# An antibody Fv against an Alkalibacillus thioredoxin family protein

The target, a thioredoxin family protein from Alkalibacillus or possibly one domain of it: MSQTETLQSIEEVRAFVAENDHALLFISSQGCSVCSALWPRIQDELETYDNIALGYVDVDEVKEVSGEYLVFTAPITLVFQNQKEVMREDRFIRIEAFSEKMDLMLT

The starting Fv: VH: QVQLQQPGTELVKPGASVKLSCKASGYTFTKNRMHWVKQRPGQGLEWIGHIRPSYGITNYNEKFKRMATLTVDKSSSTAYMQLSSLTSEDSAVYYCARPIRFKGNAMDYWGQGTSVTVSS VL: EIQMTQTTSSLSASLGDRVTISCRASQDIMNFLNWYQQKPDGTVKLLIYYANRLHSGVPSRFSGSGSGTDYSLTISNLEQEDIATYFCQQTKSSPETFGGGTKLEIK

The two are predicted to dock like this:
């Protein structure tokens, strides 16, 4: 299992992005069946890397995420490299293409 | 060799405050949250909150927000929880616990607990 | 707040038995579910994390299963040292919450 944590405040989200050279935020919402299906797939695709941190955040728990990261739907997957957003995927993410991009970034 | 050292007992008068310590060793203190958990006799476990030491970020269970304050001293690798305005319902064992970041915030190391007794 | 329910508060079994302890969440917790053992002296140990992952050093007779809202801990081949109270915990949402515990006794 890759480095995974749940984030419980906007301050924690900011710290998570600041603390990691490669960070993925998975932004979910309550009652989101697509989120429940997608999150495990993201974790599986990144399971073998040890240089990326995975953060799970529920927008209904941390409402500031919507305005700060311009998130208007769930799920949204954000990837940060050196504290800069470099990738943004919605519910229509193509896992194979995502995995190829991540491999190029992390290797 | 991860260890979380807590004092065994504290006796406190109603209305007073107490500051509980949790001294960590065997890991990088600043890279892990420290959690605090309450257990009254014969009852289950209640999550009080956690502190992220790198920036001092706290998250509290709303039930405890008015009476618990979490801090850290990075130089001594020690987490603190101050409990204020104590009543007899605050008599409990208080644990500190460390989640490891690789395990979905599971608390893989627990202190032995500090038994706090509030009595006149 | 996500409520965690362990409907069996105590349970008696014989040495060598297989027992299953149930835990139900009030909403989908996406496998952010942990199992703990608390010995009579108050010592707490992690057994299972992320629903079904065995923590290092825990005997393989312990296993976790389930998904969504319904989770279980199974202890096969009960031993005397398994006298304890078992708690589930969700870490998906703040506040993190525990089940009420299931006390296991050996008859």
């Amino acid at each position: 299992m890759s480095q995974t944590e749940t984030l419980q405040s906007i301050e924690e989200v900011r710290a998570f992005v600041a603390e990691n050279d490669h960070a993925l935020l998975f932004i979910s919402s309550q009652g989101c069946s697509v989120c429940s299906a997608l999150w495990p797939r993201i974790q599986d695709e990144l399971e073998t890397y040890d240089n990326i941190a995975l953060g799970y955040v529920d927008v209904d728990e941390v409402k500031e995420v919507s305005g700060e990261y311009l998130v208007f739907t769930a799920p949204i997957t954000l990837v940060f490299q050196n504290q800069k957003e470099v990738m943004r995927e919605d519910r229509f993410i193509r896992i194979e293409a995502f995995s190829e991009k991540m491999d190029l970034m992390l290797t | 060799q991860v260890q979380l050292q807590q004092p065994g007992t504290e006796l406190v008068k109603p209305g007073a405050s107490v500051k509980l310590s949790c001294k960590a060793s065997g890991y990088t203190f600043t890279k892990n949250r420290m959690h605090w958990v309450k257990q009254r006799p014969g009852q289950g476990l209640e999550w009080i909150g956690h502190i992220r030491p790198s920036y001092g970020i706290t998250n509290y269970n709303e039930k405890f927000k008015r009476m618990a304050t979490l801090t850290v001293d990075k130089s001594s690798s020690t987490a603190y929880m101050q409990l204020s305005s104590l009543t007899s319902e605050d008599s409990a064992v208080y644990y500190c616990a460390r989640p490891i970041r690789f395990k979905g915030n599971a608390m893989d190391y627990w202190g032995q607990g500090t038994s706090v007794t509030v009595s006149s | 707040e996500i409520q965690m329910t362990q409907t069996t508060s105590s349970l008696s079994a014989s040495l060598g038995d297989r027992v299953t302890i149930s835990c139900r969440a009030s909403q989908d917790i996406m496998n952010f579910l942990n199992w703990y053992q608390q010995k009579p002296d108050g010592t707490v140990k992690l057994l299972i994390y992320y629903a079904n992952r065995l923590h290092s050093g825990v005997p393989s007779r312990f296993s976790g299963s389930g998904s969504g809202t319904d989770y279980s801990l199974t202890i096969s081949n009960l031993e005397q040292e398994d006298i304890a109270t078992y708690f589930c915990q969700q870490t998906k949402s703040s506040p993190e919450t525990f089940g009420g515990g299931t006390k296991l006794e050996i008859k």

The site centres on the target's N-terminal strand, Thr4 to Leu7, which runs alongside CDR-H3. To one side, CDR-H2 faces an acidic helix bearing Glu11, Glu12 and Glu19. To the other, CDR-L1 covers Ser36, Trp39 and Tyr56.

Binder residues are labelled VH or VL and numbered sequentially along each chain; unlabelled residues belong to the target. All structures and binding outcomes here are computed predictions, not measurements.

## The Trp39 patch and the acidic helix

VL Met30Phe gives a better predicted binder than the starting Fv. The ring keeps methionine's contacts with Ser36, Trp39 and Tyr56 and also reaches Cys35, while VL Tyr50 gains a hydrogen bond to Trp39. A broad, rigid side chain probably covers this aromatic patch more fully. This variant becomes the parent sequence.

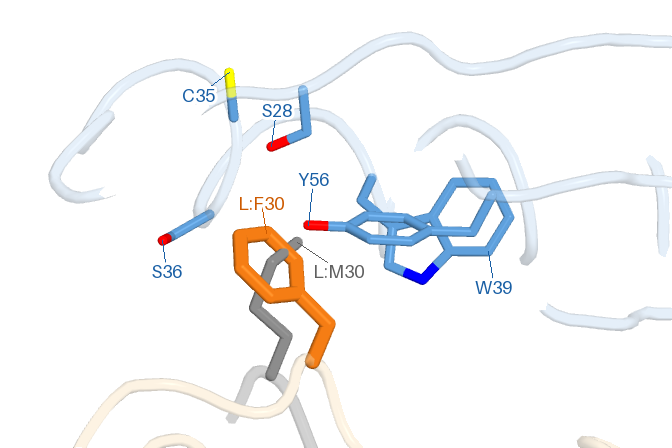
VL Met30Phe beside Cys35, Ser36, Trp39 and Tyr56, with the old side chain gray, the new one orange and target residues blue. Here and below, any dashes link polar atoms that lie close in one sampled model; only those that persist from model to model count as bonds in the text.

With VH Ile57His, the Fv is a poorer predicted binder. Histidine still lies against Glu11, but nearby VH Arg52 loses its salt bridge to Glu12. The ring may sit less comfortably against the helix, and isoleucine stays.

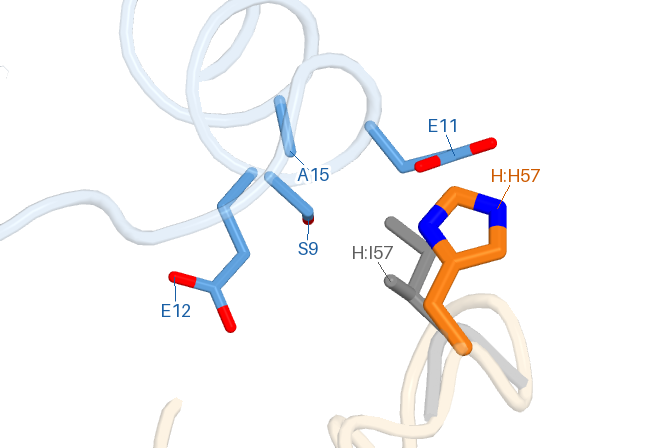
VH Ile57His near Ser9, Glu11, Glu12 and Ala15.

## Around the N-terminal strand

VH Phe102His leaves predicted binding about the same. Phenylalanine touches Gln3, Glu5 and Ala53 and makes a backbone hydrogen bond with Thr4, whereas histidine keeps only Gln3. Those extra contacts seem dispensable here, but with no gain the mutation is not kept.

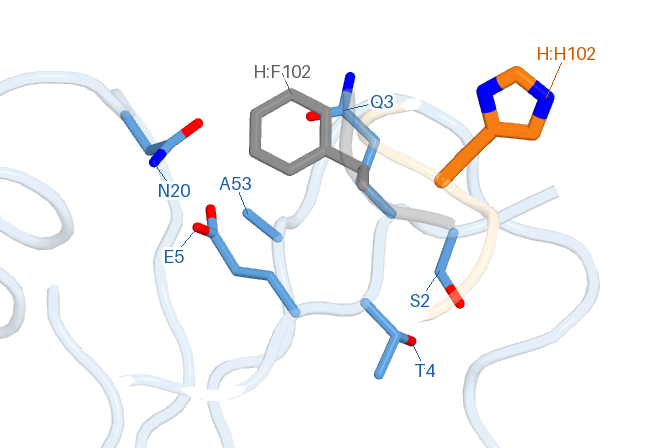
VH Phe102His with Gln3, Thr4, Glu5 and Ala53.

The VL Phe32Leu variant is a much poorer predicted binder. The parent's ring lies against Thr4, Thr6, Trp39 and Tyr56, linking the strand to the aromatic patch. The variant cannot be placed reliably on the target, so its contacts are unknown, but leucine plausibly lacks the flat surface needed to span both.

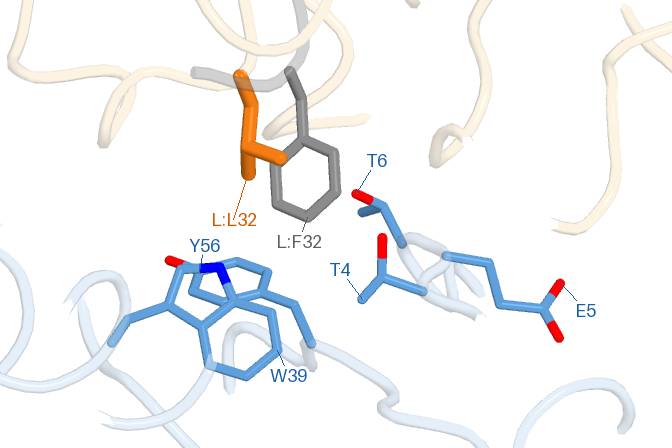
VL Phe32Leu among Thr4, Thr6, Trp39 and Tyr56.

VH Lys103Ser produces a better predicted binder and becomes the parent sequence. Lysine's backbone hydrogen bond with Thr4 gives way to a glancing contact. Elsewhere, VH Arg101 reaches Gln3 and VL Lys92 forms a salt bridge with Glu61, while the VH Arg52 bridge to Glu12 goes. These mixed changes do not clearly explain the gain.

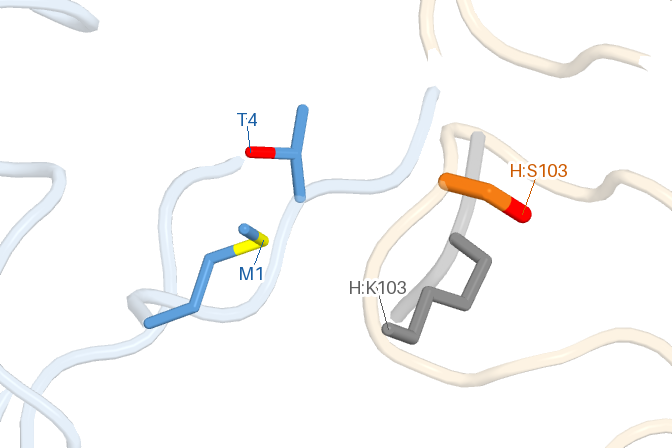
VH Lys103Ser near Met1 and Thr4.

## CDR-H2, with CDR-L1

Combining VH Ile57Arg with VL Phe32Thr makes a far poorer predicted binder. No dependable pose emerges, so we cannot tell whether arginine pairs with Glu11, isoleucine's old neighbour. Losing the VL Phe32 ring could be enough, given the leucine result, but the two effects cannot be separated.

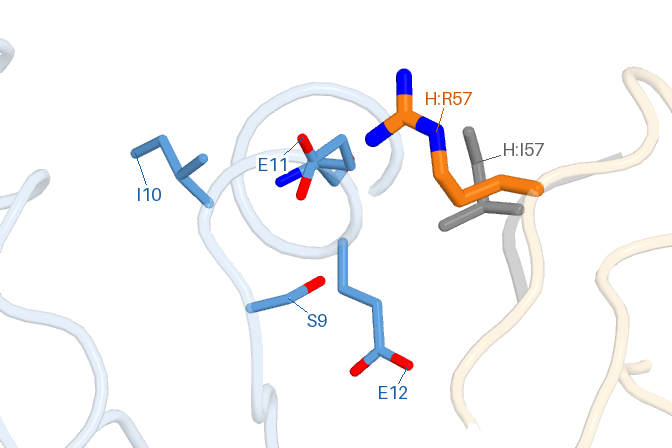
VH Ile57Arg, overlaid on the parent's pose, near Ser9, Ile10, Glu11 and Glu12.

VH Arg52His is also a much poorer predicted binder. Arginine forms salt bridges with Glu5 and Glu19; histidine manages only a hydrogen bond to Glu19, and VH Ser54 loses its own bond to that residue. This acidic cluster appears to need a long, positively charged side chain, and histidine is shorter and mostly neutral.

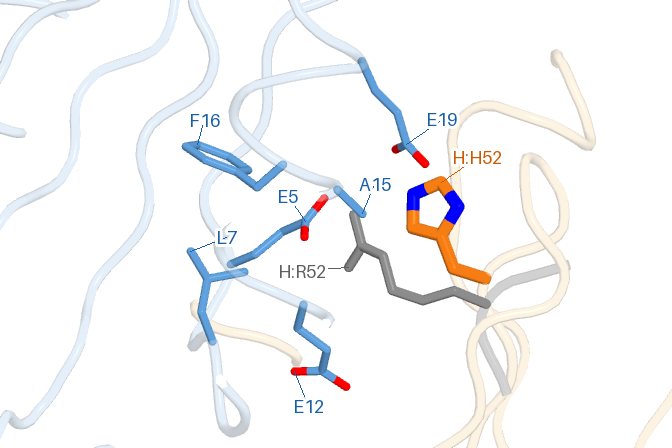
VH Arg52His facing Glu5, Glu12 and Glu19.

## CDR-H3 and its VL neighbours

Predicted binding is essentially unchanged by VH Gly104Asn, which is not adopted. Glycine's backbone hydrogen bond with Thr4 is replaced by light contact with Thr4, Glu5, Thr6, Trp39 and Gln43. VL Phe30 leaves Tyr56 for Gln30, and VH Arg101 bonds to the Met1 backbone, so gains and losses may cancel.

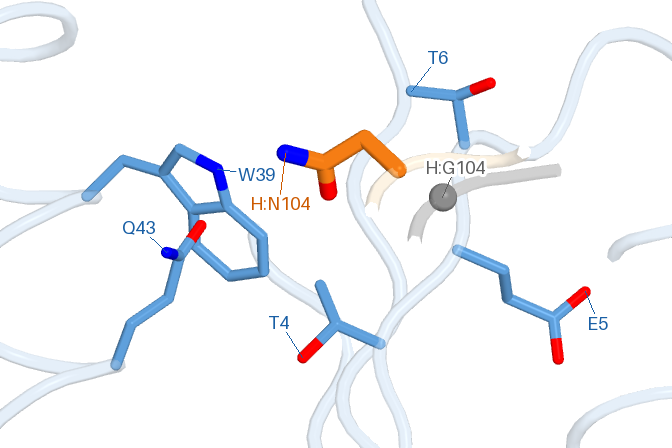
VH Gly104Asn beside Thr4, Glu5, Thr6, Trp39 and Gln43.

Together, VH Phe102Leu and VL Phe30Ser yield a poorer predicted binder. Leucine holds Met1 but gives up Gln3, while serine loses Ser36 and only grazes Tyr56. Uncovering the aromatic patch is a plausible cost, although neither mutation is tested alone.

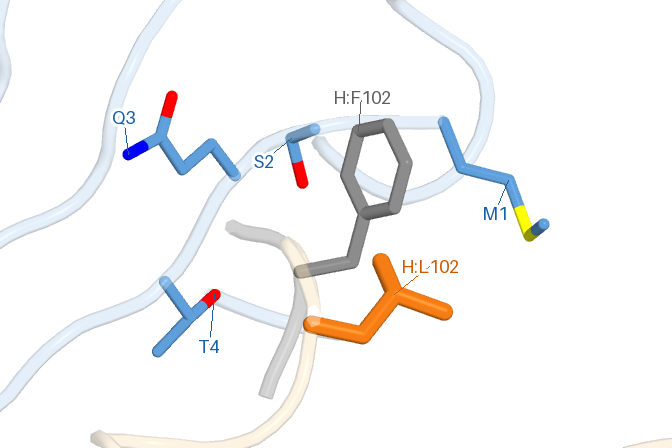
VH Phe102Leu next to Met1, Ser2, Gln3 and Thr4.

## The acidic helix and Thr6

The variant carrying VH Arg52Phe and VH Ile57Leu is a far poorer predicted binder. Leucine preserves the Glu11 contact, but phenylalanine merely rests against Glu19, with no charge to offer it or Glu5. That fits the histidine result at VH 52, though leucine may contribute too.

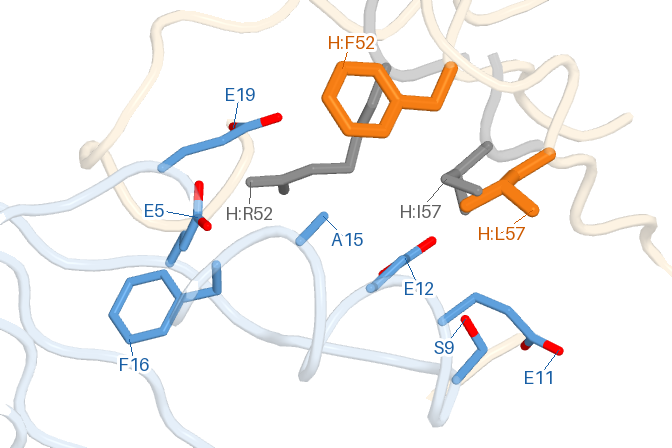
VH Arg52Phe and VH Ile57Leu near Glu5, Glu11, Glu12 and Glu19.

VH Asn105Leu likewise gives a much poorer predicted binder. Asparagine hydrogen-bonds to Thr6, whereas leucine only brushes Thr4, and the bond from VL Glu96 to Gln8 disappears as well. A nonpolar side chain here probably leaves the strand's polar groups without a partner.

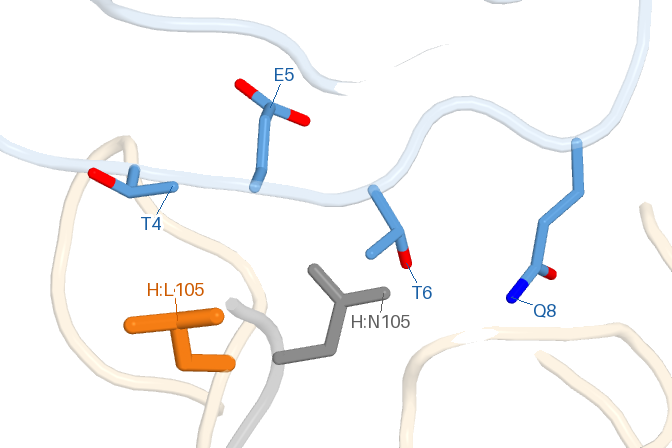
VH Asn105Leu alongside Thr4, Glu5, Thr6 and Gln8.

With VH Ile57Phe, we get a far poorer predicted binder. The Glu11 contact survives, but VH Tyr55 replaces VH Ser54 as a hydrogen-bond partner of Glu19, and the VL Thr91 backbone lets go of Gln8. As with histidine, a ring here seems to disturb its neighbours.

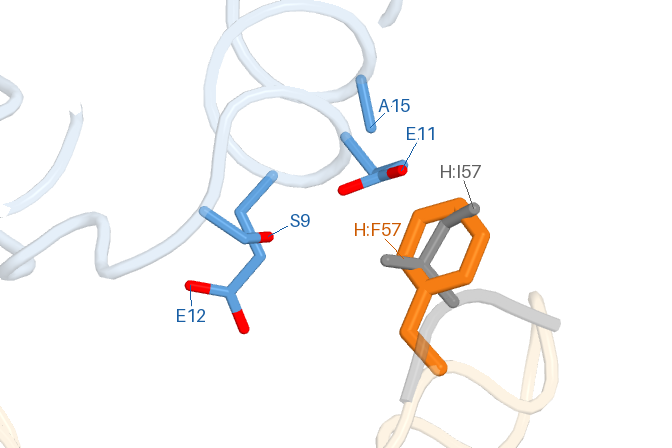
VH Ile57Phe against Ser9, Glu11, Glu12 and Ala15.

## CDR-H3 along the strand

Pairing VH Pro99Glu with VH Ser103Lys gives a much better predicted binder, and this becomes the parent sequence. The restored lysine recovers its backbone hydrogen bond with Thr4, VH Arg52 regains Glu12, and VH Ile57 now touches Glu12 too. Proline had no consistent target contact, and glutamate sits close to Glu5, where like charges should repel.

This variant differs from the earlier VL Met30Phe parent only by VH Pro99Glu, which points to that mutation as the source of the gain. Its direct contacts do not explain why; perhaps removing proline lets the loop settle differently.

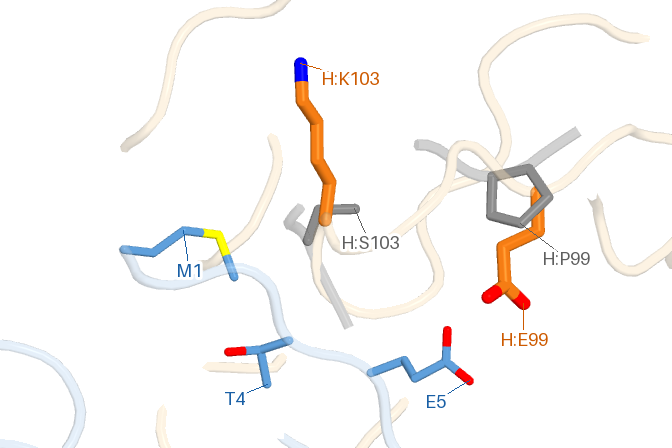
VH Pro99Glu and VH Ser103Lys near Met1, Thr4 and Glu5.

VH Gly104Leu together with VL Glu96Ala is a far poorer predicted binder. Leucine keeps glycine's backbone bond with Thr4 and adds side-chain contact there, but VH Phe102 loses its hold on Thr4 and Ala53. Alanine cannot make glutamate's hydrogen bond to Gln8. Crowding of the loop, the missing bond or both could be responsible.

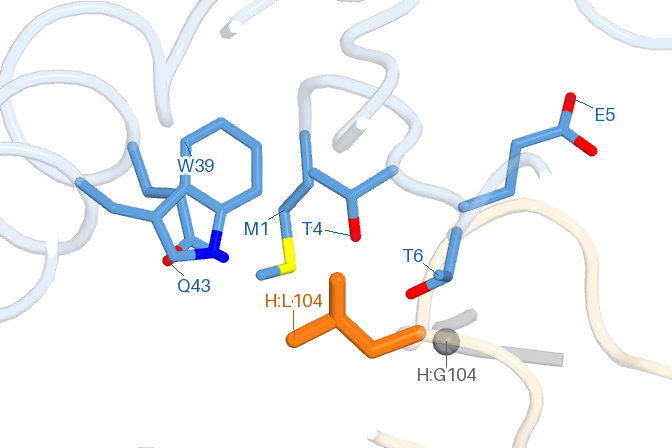
VH Gly104Leu beside Thr4, Glu5, Thr6, Trp39 and Gln43.

VH Phe102Trp makes a much poorer predicted binder. Tryptophan retains Gln3, Ala53 and the Thr4 backbone bond, and adds Glu5, so its own contacts do not account for the drop. Its bulk may shift the interface, since VL Phe32 leaves Thr4 and VH Asn59 loses a hydrogen bond to Ser9.

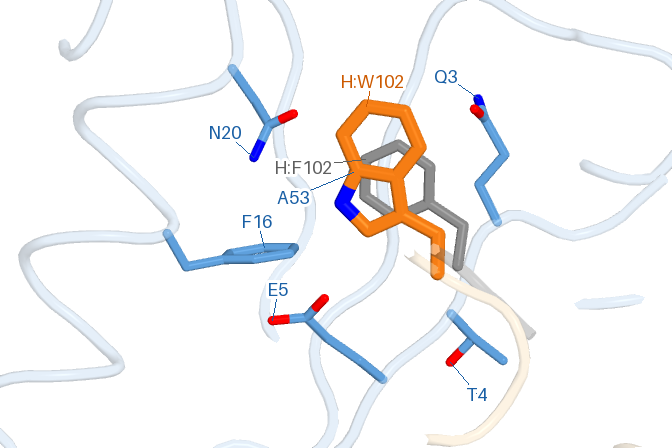
VH Phe102Trp among Gln3, Thr4, Glu5, Phe16 and Ala53.

## The whole interface

The best design carries VL Met30Phe and VH Pro99Glu, with VH Lys103 back as it began. It is a far better predicted binder than the starting Fv, and its interface is modelled with confidence.

Final sequence: VH: QVQLQQPGTELVKPGASVKLSCKASGYTFTKNRMHWVKQRPGQGLEWIGHIRPSYGITNYNEKFKRMATLTVDKSSSTAYMQLSSLTSEDSAVYYCAREIRFKGNAMDYWGQGTSVTVSS VL: EIQMTQTTSSLSASLGDRVTISCRASQDIFNFLNWYQQKPDGTVKLLIYYANRLHSGVPSRFSGSGSGTDYSLTISNLEQEDIATYFCQQTKSSPETFGGGTKLEIK

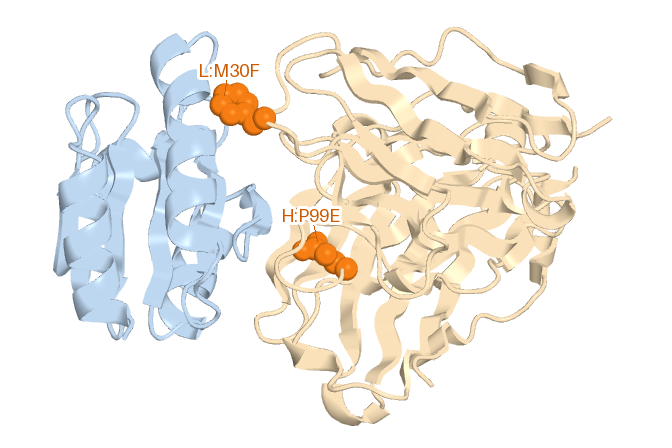
The final complex, with the target pale blue, the binder pale orange and the side chains that differ from the start as orange spheres.

Over Trp39 and Tyr56, the predictions favor aromatic rings, with phenylalanine at both VL 30 and VL 32. Against the acidic helix and Glu5, they favor the long positive side chain of VH Arg52, with compact isoleucine at VH 57. Along the strand, they favor CDR-H3 backbone pairing with Thr4, polar VH Asn105 at Thr6, and glutamate over proline at VH 99.

Histidine at VH 102 and asparagine at VH 104 appear tolerated, and VL Glu96 is safest left bonded to Gln8. The predictions argue against shrinking VL Phe32, removing the charge at VH 52, making VH 105 nonpolar, placing a ring at VH 57, or enlarging VH 102 to tryptophan.